The target is an ABM domain-containing protein from Gammaproteobacteria.

Target sequence: MIVIRIRLKVDQENKHALLTHLKTEVQKNKTLSGCLTYSLYQDVSESNTYLLYEEWDNLESFNLYKNSAEFQKIMIALSPLLAGPPDSVYYDSEIVGP

Starting minibinder sequence: SFEDLGRDAEFLYNLVKALEKEIEENPDAVERFKKAFDELIRQYLEGKITWQELIRKILEVHEELKEEAEQ

The predicted pose of the binder on its target:
């Protein structure tokens, strides 16, 4: 299972545009083949910091998404909105409980 | 090398691939974009421009090349 966490920072003036794009992406991607989880969270102590959390059943499923027109579109739309580089980490993992 | 970008490399790689896709029908535009991107990354790594300046300049170069390709 592929676990992806992406920390995003946004200036206040760009927050609405960021959330508009990502809320749409969250809804669409929950139905993609191989996508187990696709969720956006806000840091409660830093209101302009968000965590994008993803789980994919395998790397091939995730790579199909990365090659999609939808992914390319979201990458371009988000790029001018971010306050700095995203902090992205990928894990190859297994569920150990429950 | 791109490994010196660390975690920044993943986002930038994905962005560049998306932008190249929009002008892929014009190989000269793609080549000019790649050269401009390489120079901008060098300036970013040297601390001469900020992350936000890097992204703005990448998007500006791409838009100019996209307009030329569509003429």
């Amino acid at each position: 299972m592929i676990v992806i966490r992406i920390r995003l920072k946004v200036d206040q003036e760009n927050k609405h545009a960021l959330l508009t794009h990502l809320k749409t992406e969250v809804q669409k991607n929950k139905t993609l083949s191989g996508c187990l989880t696709y969720s956006l969270y806000q840091d409660v102590s830093e209101s302009n910091t968000y965590l994008l959390y993803e789980e994919w059943d395998n790397l091939e499923s995730f790579n199909l998404y990365k090659n999609s027109a939808e992914f390319q579109k979201i990458m371009i739309a988000l790029s001018p909105l971010l306050a700095g580089p995203p902090d992205s980490v990928y894990y190859d993992s297994e569920i150990v409980g429950p | 090398s791109f490994e010196d970008l660390g975690r920044d490399a993943e986002f930038l790689y994905n962005l560049v691939k998306a932008l190249e896709k929009e002008i892929e029908e014009n190989p000269d535009a793609v080549e000019r974009f790649k050269k401009a991107f390489d120079e901008l990354i060098r300036q970013y790594l040297e601390g001469k421009i900020t992350w936000q300046e890097l992204i703005r300049k990448i998007l500006e170069v791409h838009e100019e090349l996209k307009e030329e390709a569509e003429q």

All structures and effects on binding described here are computed predictions, and none has been tested by experiment.

The first trial applies E10R and L59Y to the starting binder. E10, in helix 1, forms a salt bridge with target K66 and a hydrogen bond to target Y90, while L59, in helix 3, rests on target P80. The modelled interface deteriorates sharply, and the binder can no longer be placed reliably. A positive charge facing K66 or a bulky ring at P80 could be responsible. The starting design remains the current lead.

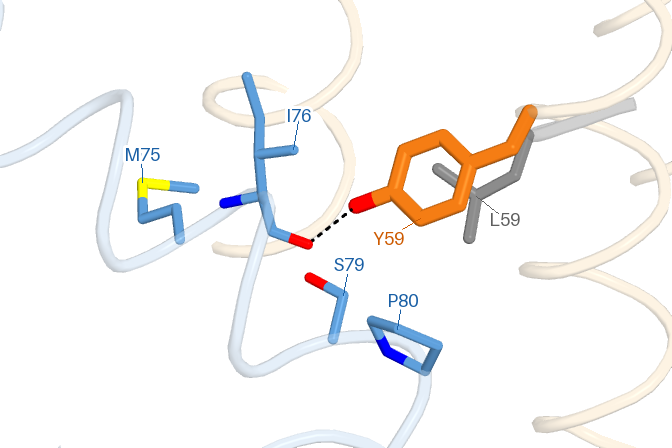
L59Y is shown near target S79 and P80, with the old side chain in gray, the new one in orange and target residues in blue. The close-ups each come from a single predicted structure, whose polar contacts are dashed; a bond that most other predictions lack is treated as absent in the text.

Trial 2 combines R7Y and W51L. The binder's loop residue R7 pairs with target D87 and lies near the like-charged target R5. W51, in helix 3, covers target G84, P85 and P86 and hydrogen-bonds to the G84 backbone. Predicted affinity decreases greatly, with no dependable binding geometry. Tyrosine cannot form the salt bridge, and leucine lacks tryptophan's broad ring and NH donor, so either loss may matter.

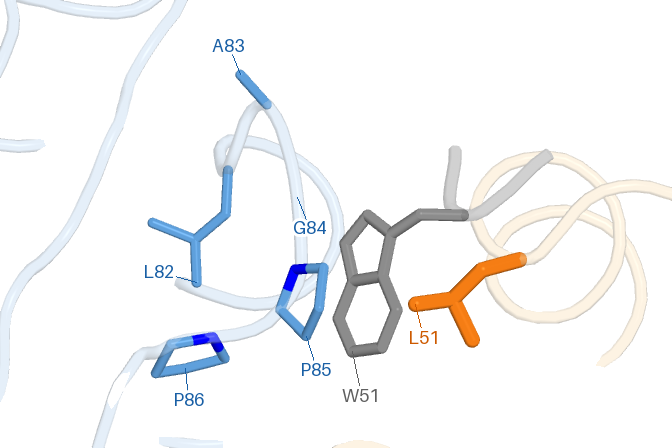
W51L is shown beside target G84, P85 and P86.

Trial 3 makes F11W and W51M. F11, in binder helix 1, sits among target M75, S79, L82 and P86, and W51 covers the adjoining loop. A large decrease in predicted affinity follows. W11 reaches target L8 and L78 and hydrogen-bonds to S79, but M51 touches only P85, and binder D8 loses its contact there. The added contacts at position 11 apparently cannot offset the weaker hold on the loop.

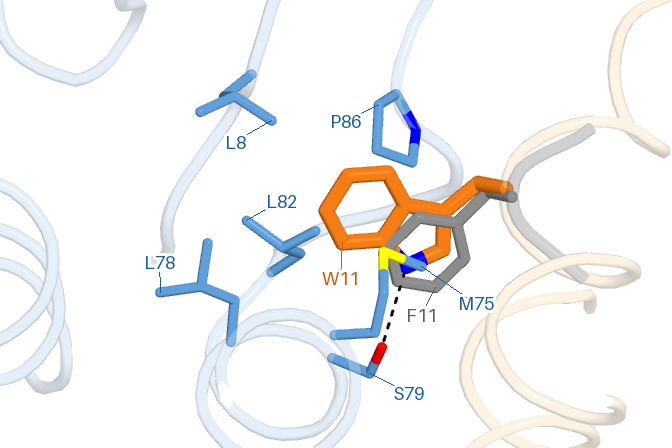
F11W is shown among target L8, M75, L78, S79, L82 and P86.

Trial 4 introduces D8G and Q52K. The binder's loop residue D8 lies against target P85, while Q52, in helix 3, hydrogen-bonds to target D11 and touches A83. The modelled interface improves, and this design becomes the current lead. G8 makes a backbone-to-backbone hydrogen bond with target P86, perhaps because glycine lets the loop approach more closely. K52 keeps the A83 contact and forms a salt bridge with D11. Either could account for the gain, and both changes are carried forward.

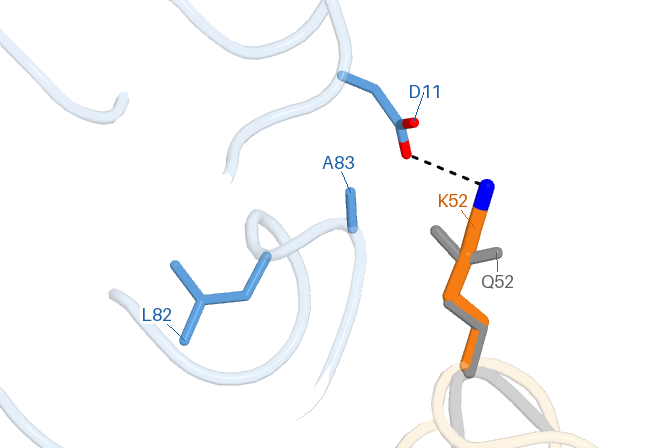
Q52K is shown with target D11, L82 and A83.

Trial 5 brings together A18E, K21Q and I55V. In binder helix 1, A18 faces target Q72 and I76, and K21 touches Q72. In helix 3, I55 meets target S79. Predicted affinity decreases steeply, and the binder's position becomes uncertain. A charged glutamate may fit poorly where a small methyl group met I76, although the other changes may contribute.

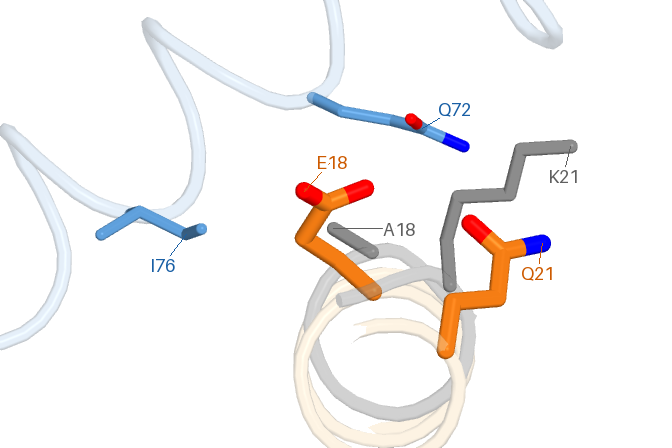
A18E and K21Q are shown opposite target Q72 and I76.

Trial 6 tests F11E, K21M and I55L, replacing the ring beside target M75 and L82, the lysine at Q72 and the isoleucine at S79. The modelled interface deteriorates severely. M21 and L55 keep their partners, but E11 leaves M75, S79 and L82 and hydrogen-bonds to target S88 and Y90. Binder E10 loses its own bond to Y90, while binder R7 gains bonds to D87 and S88. These new polar interactions probably cannot make up for the vacated hydrophobic patch.

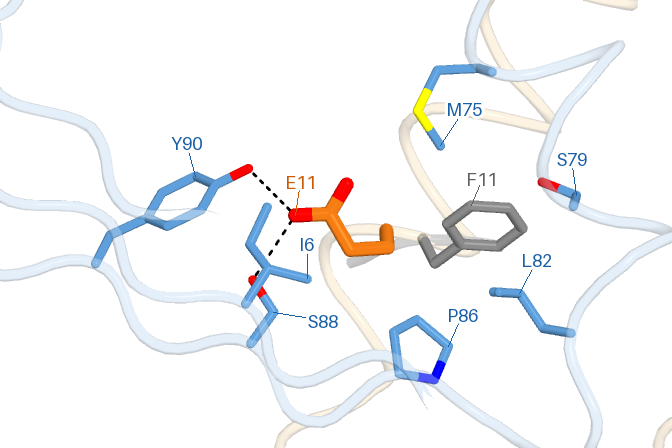
F11E is shown with target M75, L82, P86, S88 and Y90.

Trial 7 combines F11W, L15Y and W51I. Binder L15, in helix 1, contacts target I76 and S79, next to the patch held by F11 and the loop held by W51. Predicted affinity decreases substantially. W11 spreads onto G84 and P85, and Y15 adds M75 and P80, but I51 retains only P85 and the G8 backbone bond disappears. As in trial 3, a larger ring at position 11 does not appear to compensate for removing W51.

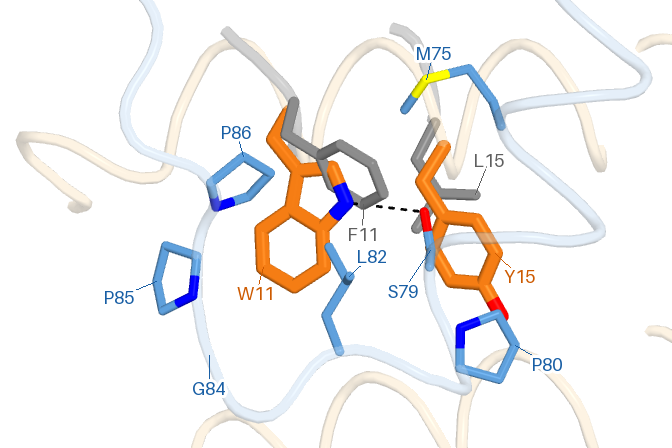
F11W and L15Y are shown against target M75, S79, P80 and the loop from L82 to P86.

In trial 8, F11H and L15Y alter the binder residues that flank target S79, one reaching L82 and the other I76. The result is a much lower predicted affinity. H11 hydrogen-bonds to S79 but loses L82. Y15 keeps leucine's partners, while binder L59 separates from P80. Histidine may be too polar for this patch, and tyrosine may hold the helices apart.

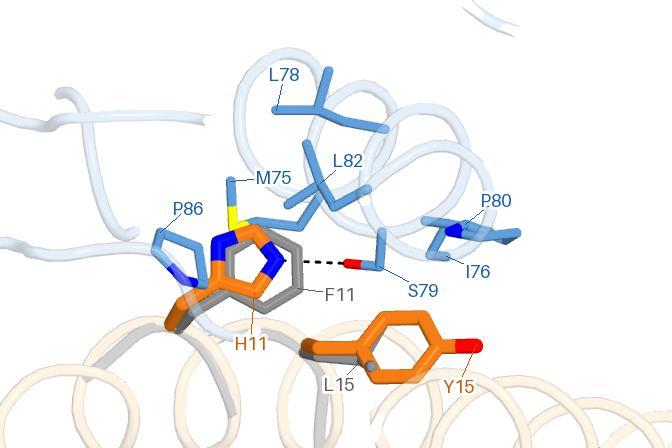
F11H and L15Y are shown near target M75, I76, S79 and L82.

Trial 9 pairs E10Y with I55V, replacing the glutamate that bridges target K66 and Y90 and the isoleucine on S79. The modelled interface deteriorates markedly. Y10 touches S88 and hydrogen-bonds to Y90 but has no salt bridge, and V55 still meets S79. The site near K66 may prefer an acid to a ring, or valine may fill its space less well. The contacts do not settle which.

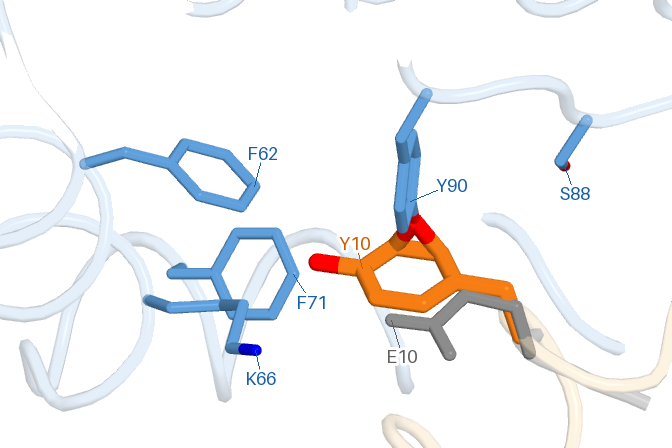
E10Y is shown with target K66, S88 and Y90.

Trial 10 makes E10R, L15S and L19Y in binder helix 1. E10 engages target K66 and Y90, and both leucines lie against I76. Predicted affinity decreases by a wide margin. R10 and Y19 find no stable partner, and S15 touches only M75. Binder F11 loses S79 and L82, and the G8 backbone bond breaks. Charge reversal near K66 and lost packing around I76 plausibly loosen the whole helix.

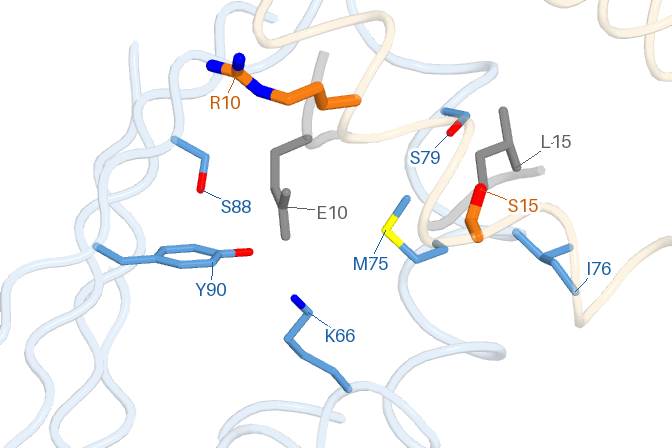
L15S and E10R are shown with target K66, M75, I76, S79 and Y90.

Trial 11 applies F11Y, L15V and I55T to three hydrophobic binder residues that all touch target S79. Again the modelled interface deteriorates greatly. Y11 keeps phenylalanine's contacts and hydrogen-bonds to the backbone of M75 and S79, and T55 stays on S79. V15 touches only M75, however, and binder N14, K21 and K52 each lose a packing contact. New salt bridges to target D87 and E13 seem insufficient to offset the poorer fit.

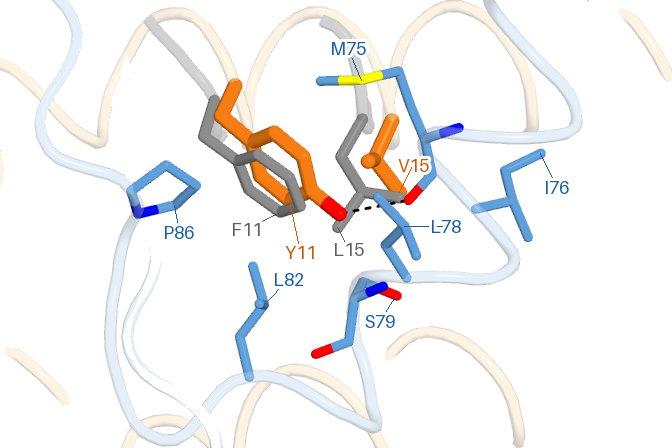
F11Y and L15V are shown among target M75, I76, S79, L82 and P86.

Trial 12 tests L15M and E22R in binder helix 1. In the current lead both original residues touch target I76, and L15 also meets S79. A large decrease in predicted affinity results. R22 stays on I76, whereas M15 retains only S79. Leucine's branched shape may suit I76 better, but this modest contact loss does not fully explain the size of the effect.

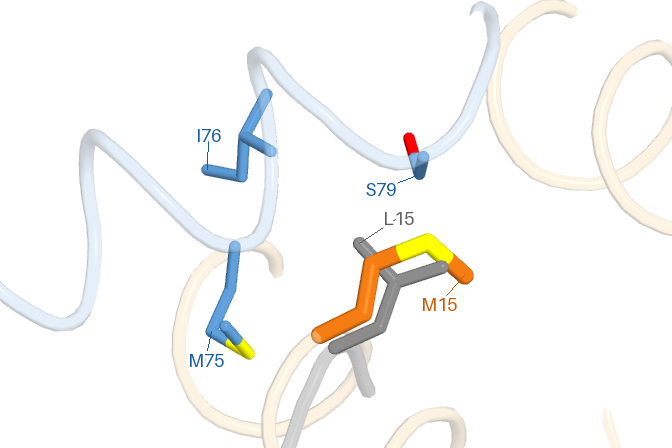
L15M is shown beside target M75, I76 and S79.

Trial 13 introduces R7K, E10D and E70A. In the current lead, binder R7 lies against target P85 and D87, E10 engages K66 and Y90, and E70, in helix 3, has no lasting target contact. Predicted affinity increases, and all three changes pass into the new current lead. K7 keeps both partners, and A70 stays clear of the target. D10 retains the Y90 hydrogen bond and touches S88 but gives up the K66 salt bridge, so that bridge is evidently dispensable. Shorter side chains with the same charges may fit this edge better, though no single change can be credited.

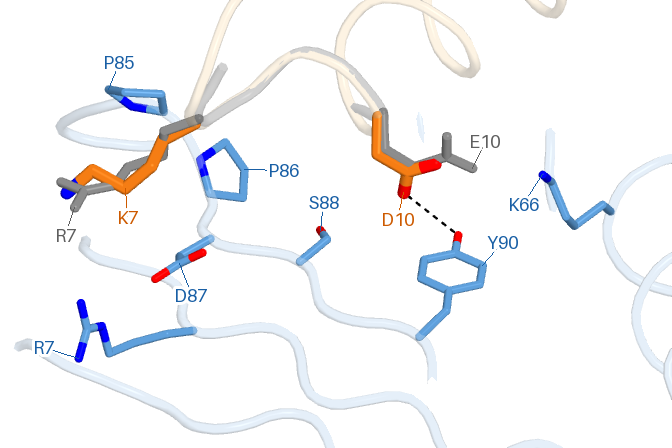
Binder changes E10D and R7K are shown with target K66, P85, D87, S88 and Y90.

Trial 14 makes Y13E in binder helix 1 and D28V and L40I in helix 2. None of the original residues consistently touches the target. Predicted affinity is essentially unchanged, and the current lead is kept. The replacements also stay out of contact, which probably explains the neutral result, although binder F11 now reaches target L78.

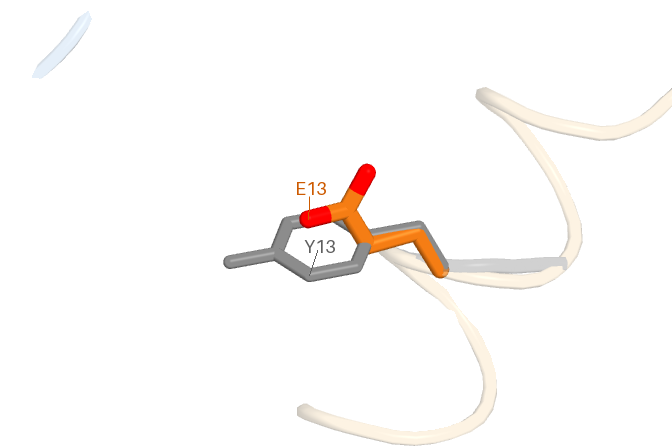
Y13E is shown with no target residue close enough to draw.

Trial 15 combines K7F and N14L. Binder K7 lies along target P85 and D87, and N14, in helix 1, touches F71 and M75. The modelled interface deteriorates. F7 keeps only D87, while L14 adds K66 to asparagine's partners. Nonpolar side chains may be poorly matched to the charged D87 and K66.

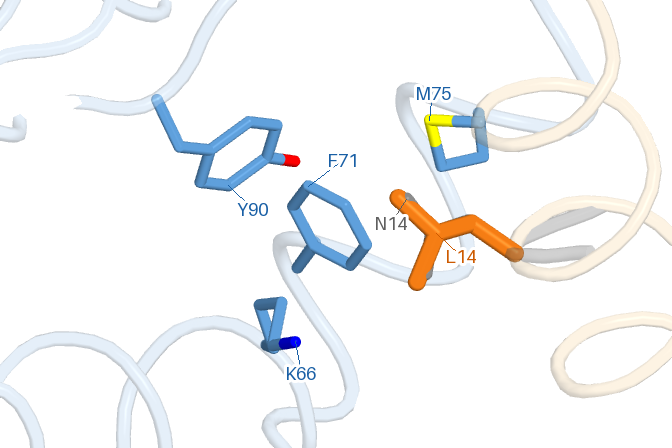
N14L is shown near target K66, F71 and M75.

Trial 16 applies D10Y, N14F and Y44F. Binder D10 contacts target S88 and Y90, N14 meets F71 and M75, and Y44, in helix 2, only grazes P85. Predicted affinity decreases heavily. Y10 touches Y90 without a hydrogen bond, F14 extends to K66, and F44 is out of contact. Binder K7 loses P85, and the G8 backbone bond is gone. Two new rings on one face of helix 1 may push the preceding loop away from the target.

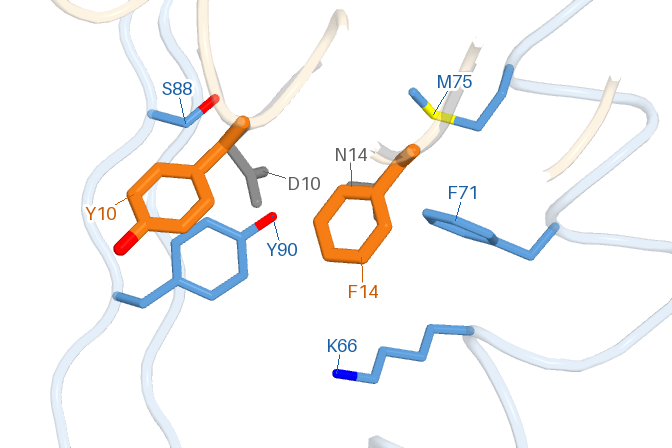
N14F and D10Y are shown with target K66, F71, M75, S88 and Y90.

Trial 17 tests F11Q, E22M and I55Q, replacing the binder's ring beside target M75 and L82 and its contacts with I76 and S79. The modelled interface deteriorates drastically, and the binder shifts on the target. Q11 and M22 have no persistent partners. Q55 hydrogen-bonds to the S79 backbone, while binder W51 gains L82 but loses its bond to G84. The movement suggests that the hydrophobic center helps fix the binder's position.

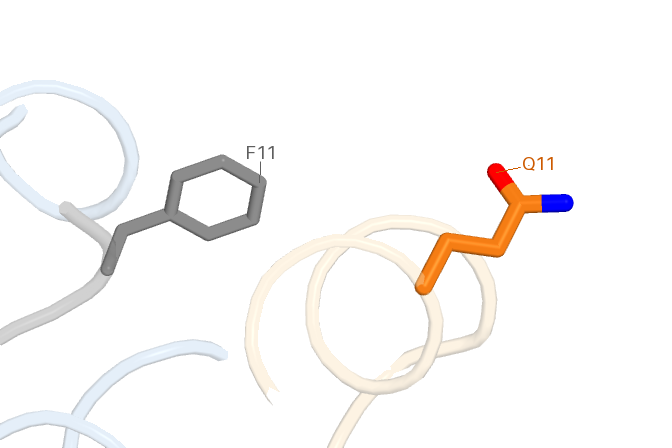
F11Q is shown with the old binder overlaid on the new pose and no target residue close enough to draw.

Trial 18 makes K34E in binder helix 2 and E53Q in helix 3, neither position having a stable target contact. Predicted affinity holds about level, and the current lead stands. Both new residues also remain clear of the target, so their altered charges likely matter little.

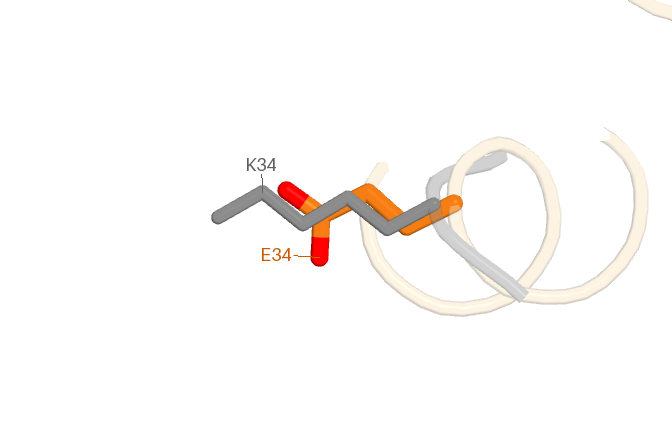
K34E is shown with no target residue near enough to include.

The best design overall comes from trial 13 and carries R7K, D8G, E10D, Q52K and E70A. Its interface is modelled with confidence, and its predicted affinity is far higher than that of the starting design.

Final sequence: SFEDLGKGADFLYNLVKALEKEIEENPDAVERFKKAFDELIRQYLEGKITWKELIRKILEVHEELKEEAAQ

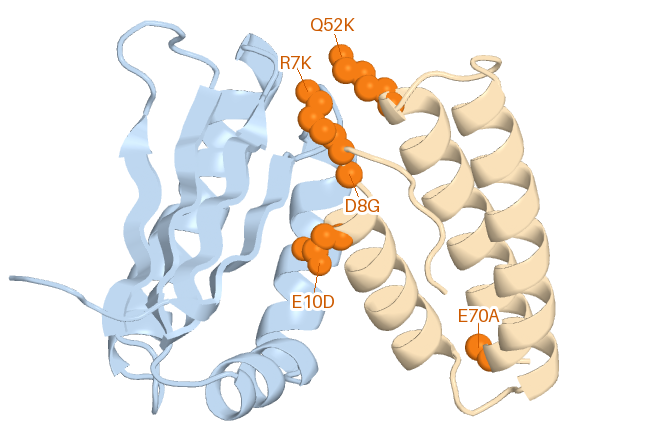
The final complex is shown with the target in pale blue, the binder in pale orange and side chains that differ from the start as orange spheres.

The predictions favor a closely fitted hydrophobic center, with the caveat that every trial changes several residues at once. On the binder, this means phenylalanine at 11 against target M75, L82 and P86, and tryptophan at 51 covering G84 to P86 and bonding to the backbone. Leucines at 15 and 19 and a small alanine at 18 surround target I76, while I55 and L59 cover S79 and P80. Every design that alters F11, L15, W51 or I55 fares far worse, even with conservative replacements.

At the rim, the models favor a positive residue at binder position 7 near target D87, glycine at 8 for a backbone bond to P86, a short acid at 10 bonding to Y90, asparagine at 14, and lysine at 52 opposite target D11. They argue against arginine at 10, large nonpolar or aromatic groups at 7, 10 and 14, and trading central packing for extra hydrogen bonds. Binder positions away from the target, such as 13, 28, 34, 40 and 53, tolerate the changes tried with no clear predicted benefit.